The target is an ArsR family transcriptional regulator.

Target sequence: MHAYEVQAKVIKALAHPVRLRILDILREEEQCVCHITAVLGLRQPYVSQQLAILRAAGLVSARKEGLNIYYRVEDERVLALMDLVQNLVRDRVERAGGIFALPPPIGPPPSCSCPKCRARRRGKKRPKKGWRKSNA

Starting minibinder: GEEELIKKMKKFFSEYEGYSEEYFDELVKAFKEGDEDGFFIAMGKHIFAQDEEIMEKLKNMSPEEQLKYFNKIAKEALEVFLLDMINFINQ

Modelled complex:
């Protein structure tokens, strides 16, 4: 595969408003498709299609836990690239006298049934613990 | 049964950007025949239906070449996508 073809494949996967929103949702932590669909207000099959396109381009990864699938951005350079694009667009809009604002995230509805969202609804303050104690 | 499962698959795939009745018919044919490779190819066509470059490349490929192509560019993505579909259908 030609080097420019590989680069173009990655850039084409980013060049979609919904896929950019998915990547923003995944900035802080992994999420299930139910959570992503709830935040976007879109239907799951469409979101699953977009996630497959992102995975094929290497921009997100998937972790299976039983029947649950959690998506994440593992390479911080993907997020840095998005930041640079956003800054470029912001500069152009502001030079033209406009205001550049990203839409705020929409909180997940309580109906998402994945274990993370269920635990979040039950505990509200349950921290995500993925590390050992300092002496472990 | 089989007919109920096919209706659920149609509900899933018909919500795609770029849904194609032709590719869905290919998927159903592969499903009924137990043709795993054909099913995988049809999934790939649905997912990437809006990618003009990929779809143009496929026109010049045999089914065997299409399978190798999708395995090269999207094997894991299609496998995970299948799990998403199964989870949706079983809701």
């Amino acid at each position: 595969m030609h080097a420019y073809e590989v680069q173009a494949k990655v850039i084409k996967a980013l060049a979609h408003p919904v896929r950019l929103r998915i990547l923003d949702i995944l900035r802080e932590e992994e999420q299930c498709v139910c959570h992503i669909t709830a935040v976007l207000g879109l239907r799951q099959p469409y979101v699953s299609q977009q996630l497959a396109i992102l995975r094929a381009a290497g921009l997100v990864s998937a972790r299976k836990e039983g029947l649950n699938i959690y998506y994440r951005v593992e390479d911080e350079r993907v997020l840095a690239l998005m930041d640079l694009v956003q800054n470029l667009v912001r500069d152009r809009v502001e030079r033209a006298g406009g205001i550049f604002a990203l839409p705020p995230p929409i909180g997940p509805p309580p109906s998402c049934s994945c274990p993370k969202c269920r635990a979040r609804r039950r505990g509200k303050k349950r921290p995500k613990k993925g590390w050992r104690k300092s002496n472990a | 049964g089989e007919e109920e499962l096919i209706k659920k698959m149609k509900k899933f795939f018909s919500e795609y950007e770029g849904y194609s009745e032709e590719y869905f018919d290919e998927l159903v044919k592969a499903f009924k025949e137990g043709d795993e490779d054909g099913f995988f190819i049809a999934m790939g066509k649905h997912i990437f239906a809006q990618d003009e470059e990929i779809m143009e490349k496929l026109k010049n490929m045999s089914p065997e070449e299409q399978l190798k192509y999708f395995n090269k560019i999207a094997k894991e993505a299609l496998e995970v996508f299948l799990l998403d579909m199964i989870n949706f259908i079983n809701q």

All structures and binding effects described here are computed predictions, and experiments might show otherwise.

The first candidate carries F88Y, at a position in the binder's sixth helix where phenylalanine rests against the target's Gln44 and Pro45. Predicted affinity is essentially unchanged, and the starting design remains the template, the best design so far on which each candidate is built. Tyr88 keeps both contacts, although the binder's Gln91 loses its hydrogen bond to Gln44. Either aromatic ring seems able to cover this patch.

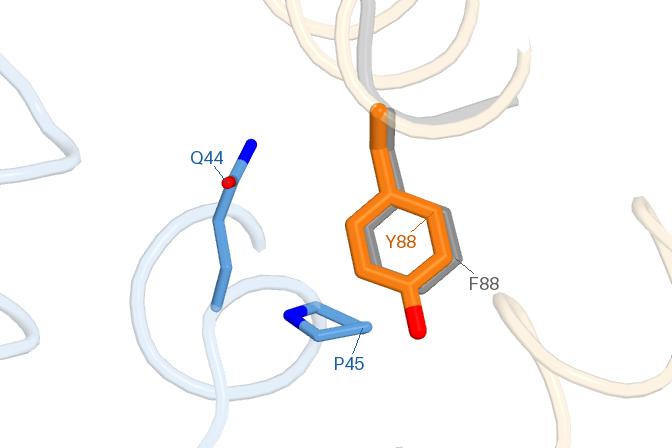
F88Y beside the target's Gln44 and Pro45, with the old side chain in gray, the new one in orange and target residues in blue. Each close-up shows one of several predicted models, with close polar atoms joined by dashes; only those that persist from model to model count as bonds in the text.

The next candidate combines I47W and L82F. Ile47, in the third helix, touches the target's Ala52 and shares a backbone hydrogen bond with its Gln49, while Leu82 has no consistent target contact. The modelled interface deteriorates sharply. The binder can no longer be placed reliably; tryptophan may be too bulky here, but the phenylalanine could also disturb the binder's own fold.

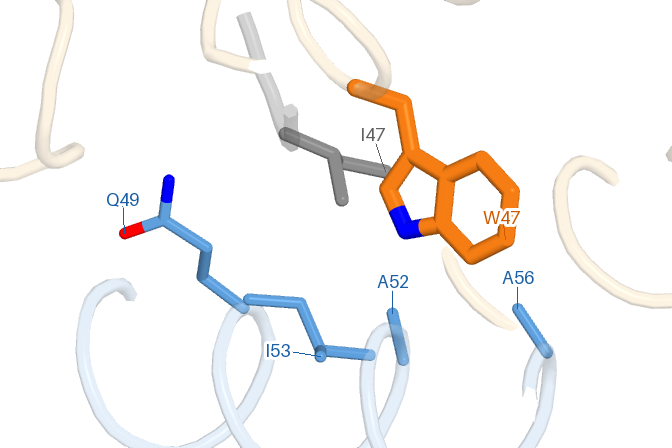
I47W with the target's Gln49, Ala52, Ile53 and Ala56.

E15Y and L83Y introduce two tyrosines. Glu15, in the first helix, lies against the target's Arg43 and Pro45 and forms a salt bridge with the arginine; Leu83, in the sixth, meets the target's Lys64 and Ile69. Predicted affinity falls. Both tyrosines keep these neighbours, and Tyr83 also reaches the target's Leu67, but the salt bridge disappears, as does the hydrogen bond from binder Gln91 to target Gln44. The added surface may not repay the lost polar interactions.

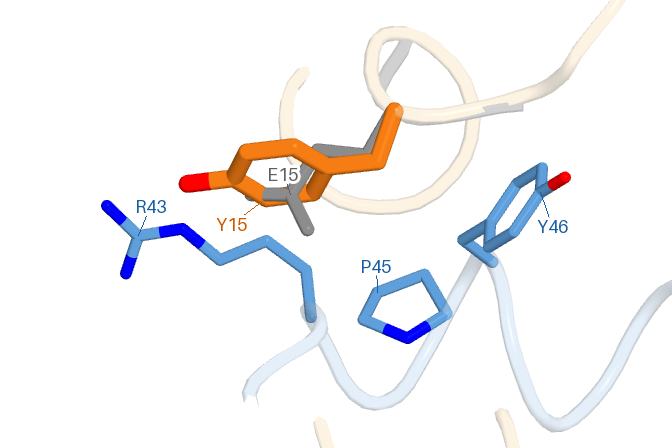
E15Y near the target's Arg43, Pro45 and Tyr46.

V80I is paired with Q91F. Val80 sits among the target's Arg55, Ala62, Ile69 and Tyr71, and the binder's terminal Gln91 hydrogen-bonds to target Gln44. The modelled interaction gets weaker. Ile80 retains the same partners, whereas Phe91 gives up the hydrogen bond and only grazes the target's Leu67. That exchange is a plausible cost, though crowding by the larger isoleucine cannot be excluded.

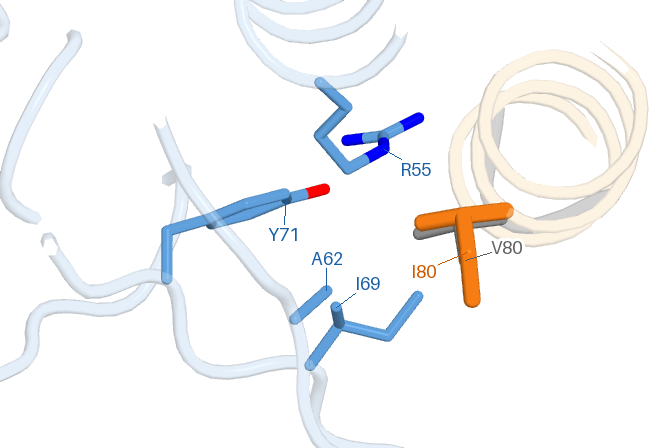
V80I among the target's Arg55, Ala62, Ile69 and Tyr71.

Two acidic residues become leucines in E17L and D84L. Glu17, in a binder loop, hydrogen-bonds to the target's His16, leans on Tyr46 and has a backbone hydrogen bond with Gln49. Asp84, in the sixth helix, hydrogen-bonds to the target's Ser48 and Tyr71. Predicted affinity falls steeply, and no dependable binding geometry emerges. Leucine cannot reproduce either side chain's hydrogen bonds, so either substitution could be responsible.

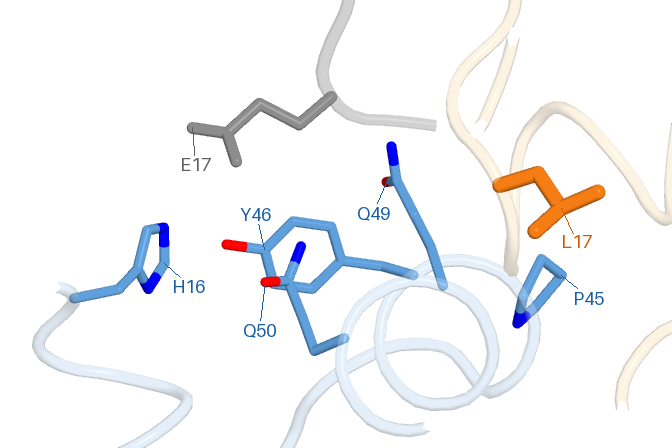
E17L laid onto the template's pose, with the target's His16, Pro45, Tyr46, Gln49 and Gln50.

F48L alters a third-helix residue whose ring covers the target's Ile53 and Ala56. The result is a weaker modelled interaction. Leu48 makes only glancing contact with the pair, and the binder's Ala77 loses touch with the target's Ala52. This hydrophobic patch appears to need the reach and breadth of the ring.

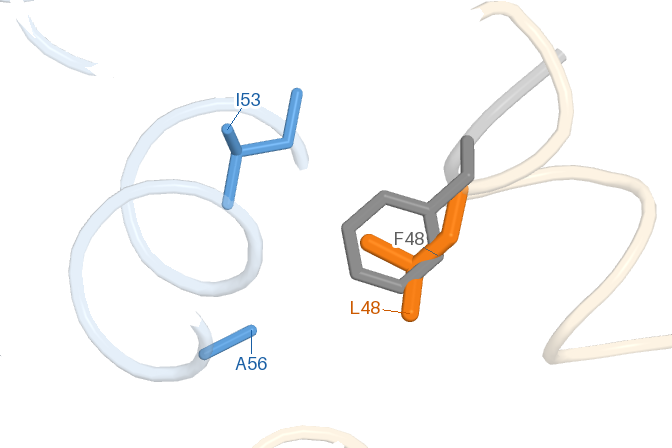
F48L opposite the target's Ile53 and Ala56.

With E15D, the side chain that contacts the target's Pro45 and pairs with its Arg43 is shortened by one methylene. Predicted affinity holds level, and the substitution is not adopted. Asp15 preserves both the packing and the salt bridge, suggesting that an acid of either length serves here.

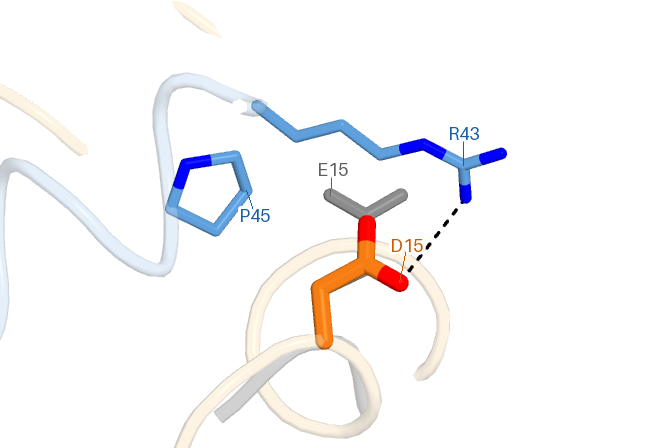
E15D beside the target's Arg43 and Pro45.

E17Q puts a neutral amide in place of the glutamate that engages the target's His16, Tyr46 and Gln49. The modelled interface deteriorates. Gln17 still meets Tyr46 and keeps the backbone bond with Gln49, but the hydrogen bond to His16 is gone. Since the two side chains are nearly the same size, the carboxylate itself probably contributes.

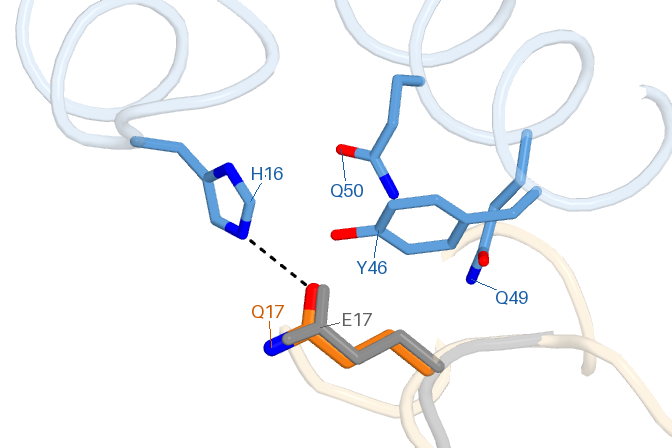
E17Q with the target's His16, Tyr46, Gln49 and Gln50.

Another candidate joins E17M with D84N, changing the binder's hydrogen-bond partners for target His16 and for target Ser48 and Tyr71, respectively. The modelled interaction becomes much weaker. The complex is too uncertain for its contacts to be read. Asparagine keeps roughly the shape of aspartate and methionine the length of glutamate, which points tentatively to the loss of one or both carboxylates.

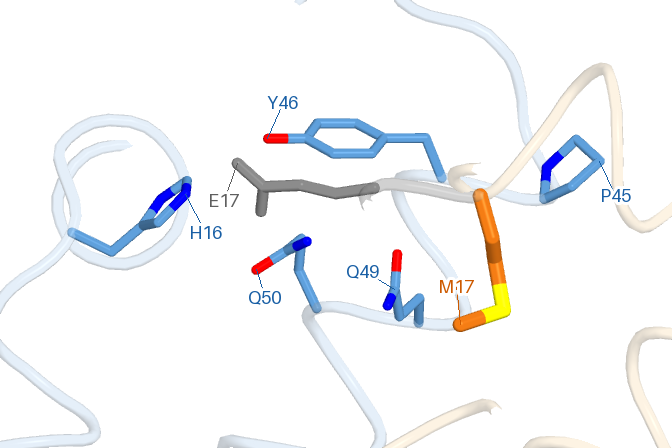
E17M superimposed on the template's pose, with the target's His16, Pro45, Tyr46, Gln49 and Gln50.

E17T comes together with I73W. Glu17 reaches the target's His16, Tyr46 and Gln49, whereas Ile73, in the fifth helix, only brushes the target's Lys9 and Ala56. A large fall in predicted affinity follows, with no trustworthy placement of the binder. Threonine is short and uncharged, and tryptophan may crowd its surroundings, but their effects cannot be separated.

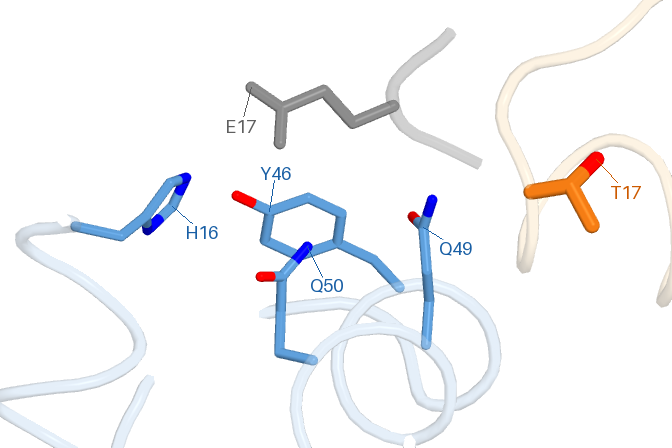
E17T laid onto the template's pose, near the target's His16, Tyr46, Gln49 and Gln50.

Y16P replaces a loop tyrosine that lies against the target's Pro45 and Gln49. Predicted affinity rises, and this candidate becomes the template. Pro16 has the same partners, so the visible changes lie elsewhere: binder Phe81 now touches target Gln49, and binder Asp84 gains a backbone hydrogen bond with target Gln44. The binder's Lys57 also comes near the target's like-charged Lys9. A smaller residue at position 16 may let the binder settle better, enough to outweigh that repulsion.

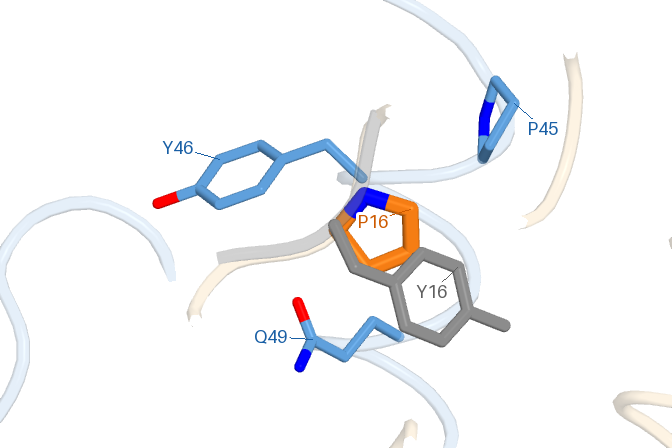
Y16P against the target's Pro45, Tyr46 and Gln49.

On the Pro16 template, D51E lengthens a loop residue that forms a salt bridge with the target's Lys12. The modelled interaction is about as strong as before, and Asp51 stays. Glu51 finds no lasting partner, while the binder's Lys57 is no longer close to the target's Lys9. The two changes may offset each other, or this salt bridge may simply contribute little.

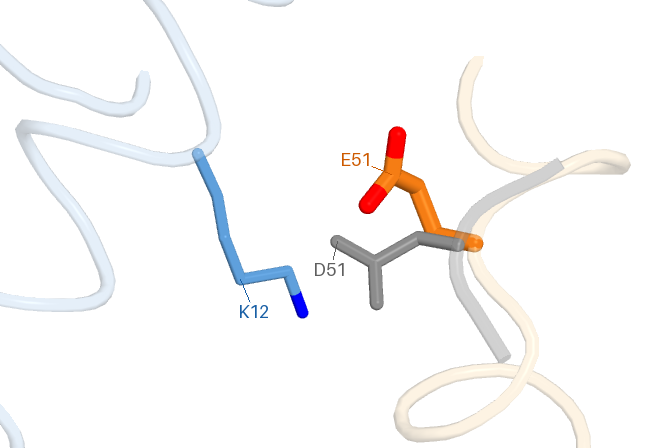
D51E and the target's Lys12.

D84F places an aromatic ring where aspartate hydrogen-bonds to the target's Ser48 and Tyr71 and has a backbone bond with its Gln44. The modelled interface deteriorates severely, leaving no well-defined complex. As a lone substitution, this shows the sensitivity of position 84. The target's two hydroxyl groups probably need a compact hydrogen-bond acceptor, and a phenyl ring offers them only bulk.

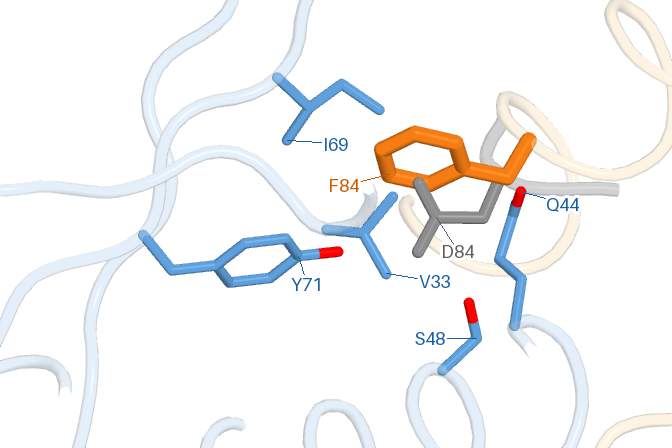
D84F overlaid on the template's pose, with the target's Val33, Gln44, Ser48, Ile69 and Tyr71.

In F81V, valine replaces a sixth-helix ring that spans Ser48, Gln49 and Ala52 on a target helix. Predicted affinity falls a long way. Val81 scarcely reaches Ser48 and Ala52. The binder's third helix is affected too: His46 loses its backbone bond with target Gln49, and Ile47 shifts its packing from target Ala52 to Gln49. The large ring seems to fill a central space and help seat its neighbours.

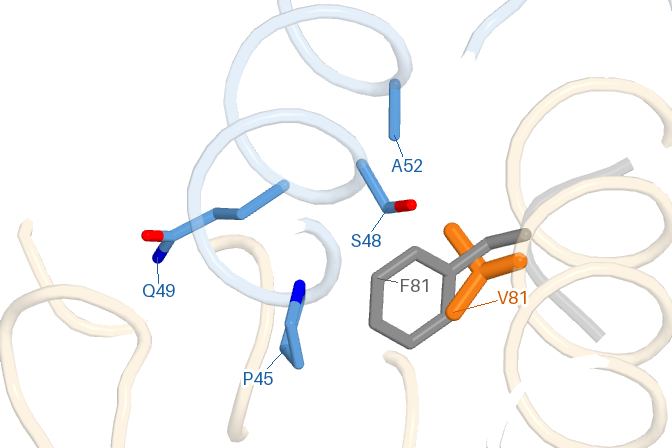
F81V facing the target's Pro45, Ser48, Gln49 and Ala52.

E17D keeps the charge but shortens the residue that contacts the target's His16, Tyr46 and Gln49. The modelled interaction weakens. Asp17 has no persistent contact with the target, and the adjacent Pro16 comes away from target Pro45. Next to a conformationally restricted proline, the shorter acid may be unable to reach its partners.

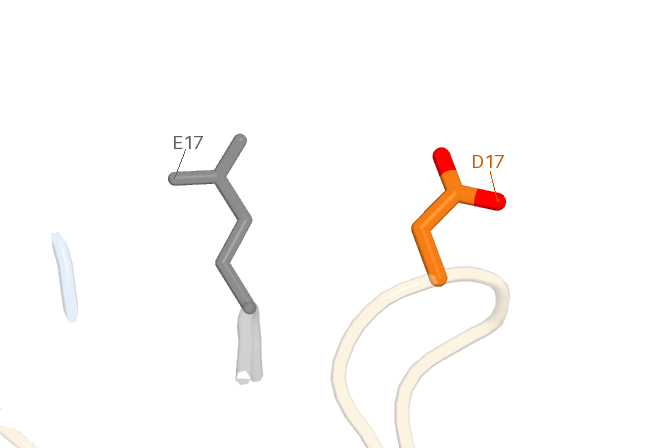
E17D with the old binder laid onto the new pose, where no target residue is near enough to be drawn.

I47P changes the third-helix residue that touches the target's Ala52 and shares a backbone hydrogen bond with its Gln49. Predicted affinity drops greatly, and the binder's position becomes uncertain. Proline lacks an amide hydrogen and often distorts helices, so it plausibly disrupts the stretch of backbone that recognizes Gln49.

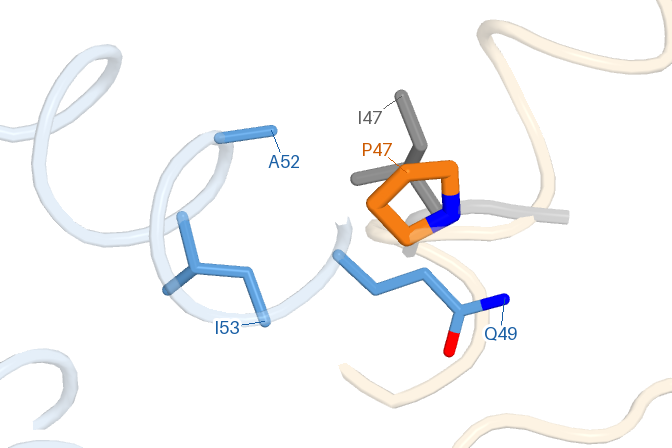
I47P with the target's Gln49, Ala52 and Ile53.

H46S and D84H are made together. The binder's His46 has a backbone hydrogen bond with target Gln49, and its Asp84 bonds with target Gln44, Ser48 and Tyr71. The modelled interface deteriorates markedly. Ser46 only skims Gln49. His84 lies against the target's Val33, Ser48 and Ile69 and still bonds to Tyr71, but no longer to Ser48 or Gln44. The binder's Pro16, Val80 and Phe88 also lose contact with target Pro45, Tyr71 and Gln44, respectively. The larger histidine may push the surfaces apart, though the serine could share the blame.

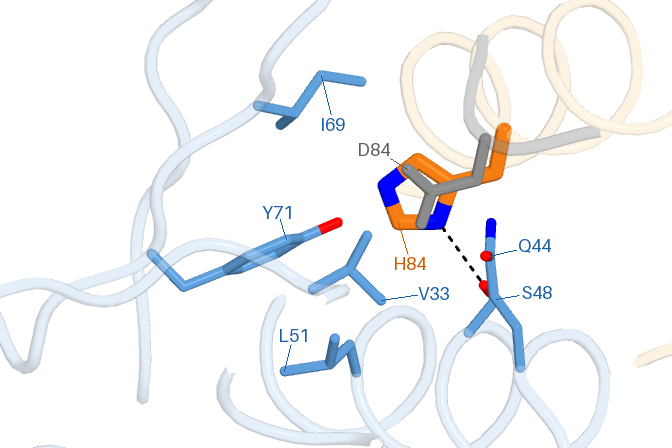
D84H among the target's Val33, Gln44, Ser48, Leu51, Ile69 and Tyr71.

P16L and E17D change adjacent loop residues. In the template, Pro16 rests on the target's Pro45 and Gln49, and Glu17 engages the target's His16, Tyr46 and Gln49. The modelled interaction gets stronger, and both substitutions are kept. Leu16 retains proline's partners, while Asp17 touches Tyr46 and holds the backbone bond with Gln49, without bonding to His16. Because E17D alone lowers predicted affinity, its effect evidently depends on its neighbour. Leucine may free the loop to bring the shorter acid into place, but whether aspartate is preferable to glutamate beside leucine is untested.

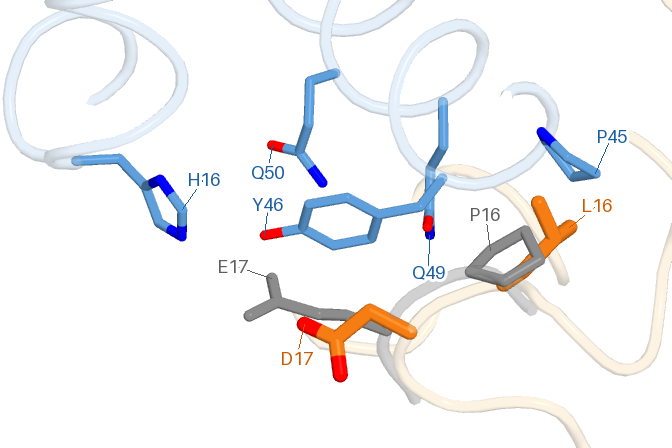
P16L and E17D with the target's His16, Pro45, Tyr46, Gln49 and Gln50.

This candidate is the best overall. It differs from the starting design only by Y16L and E17D, yet its predicted affinity is much higher, and its interface is modelled with confidence.

Final sequence: GEEELIKKMKKFFSELDGYSEEYFDELVKAFKEGDEDGFFIAMGKHIFAQDEEIMEKLKNMSPEEQLKYFNKIAKEALEVFLLDMINFINQ

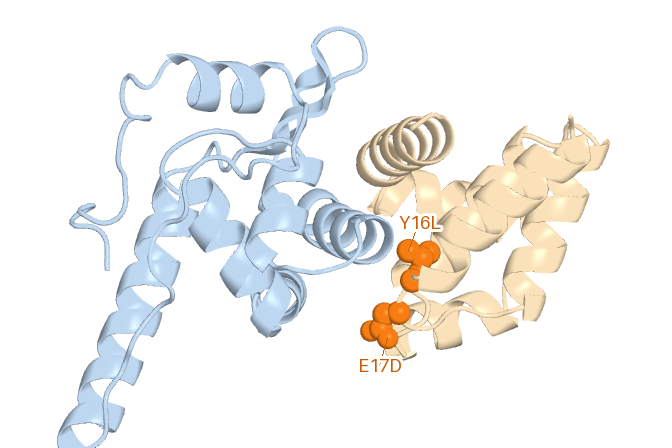
The whole final complex, with the target in pale blue, the binder in pale orange and the side chains that differ from the start as orange spheres.

The predictions favor a binder that covers the target helix from Gln44 to Ala56 with well-fitted hydrophobic groups and a few precise polar ones. Binder positions 81 and 48 prefer phenylalanine to the smaller residues tried, the first lying over target Ser48, Gln49 and Ala52 and the second over Ile53 and Ala56. Position 84 calls for aspartate, a small acceptor for the hydroxyls of target Ser48 and Tyr71. The binder's His46 and Ile47 are best left to make their backbone bonds with target Gln49, and Val80 suits the neighbouring strands of the target.

Binder positions 16 and 17 are best chosen as a pair, with a nonaromatic, nonpolar residue followed by an acid, and leucine with aspartate is the most favored combination tried. There is more latitude elsewhere: either acid serves at positions 15 and 51, and either phenylalanine or tyrosine at 88. The predictions argue against shrinking the central rings, neutralizing position 17, placing a bulky group at 84 or putting proline at 47.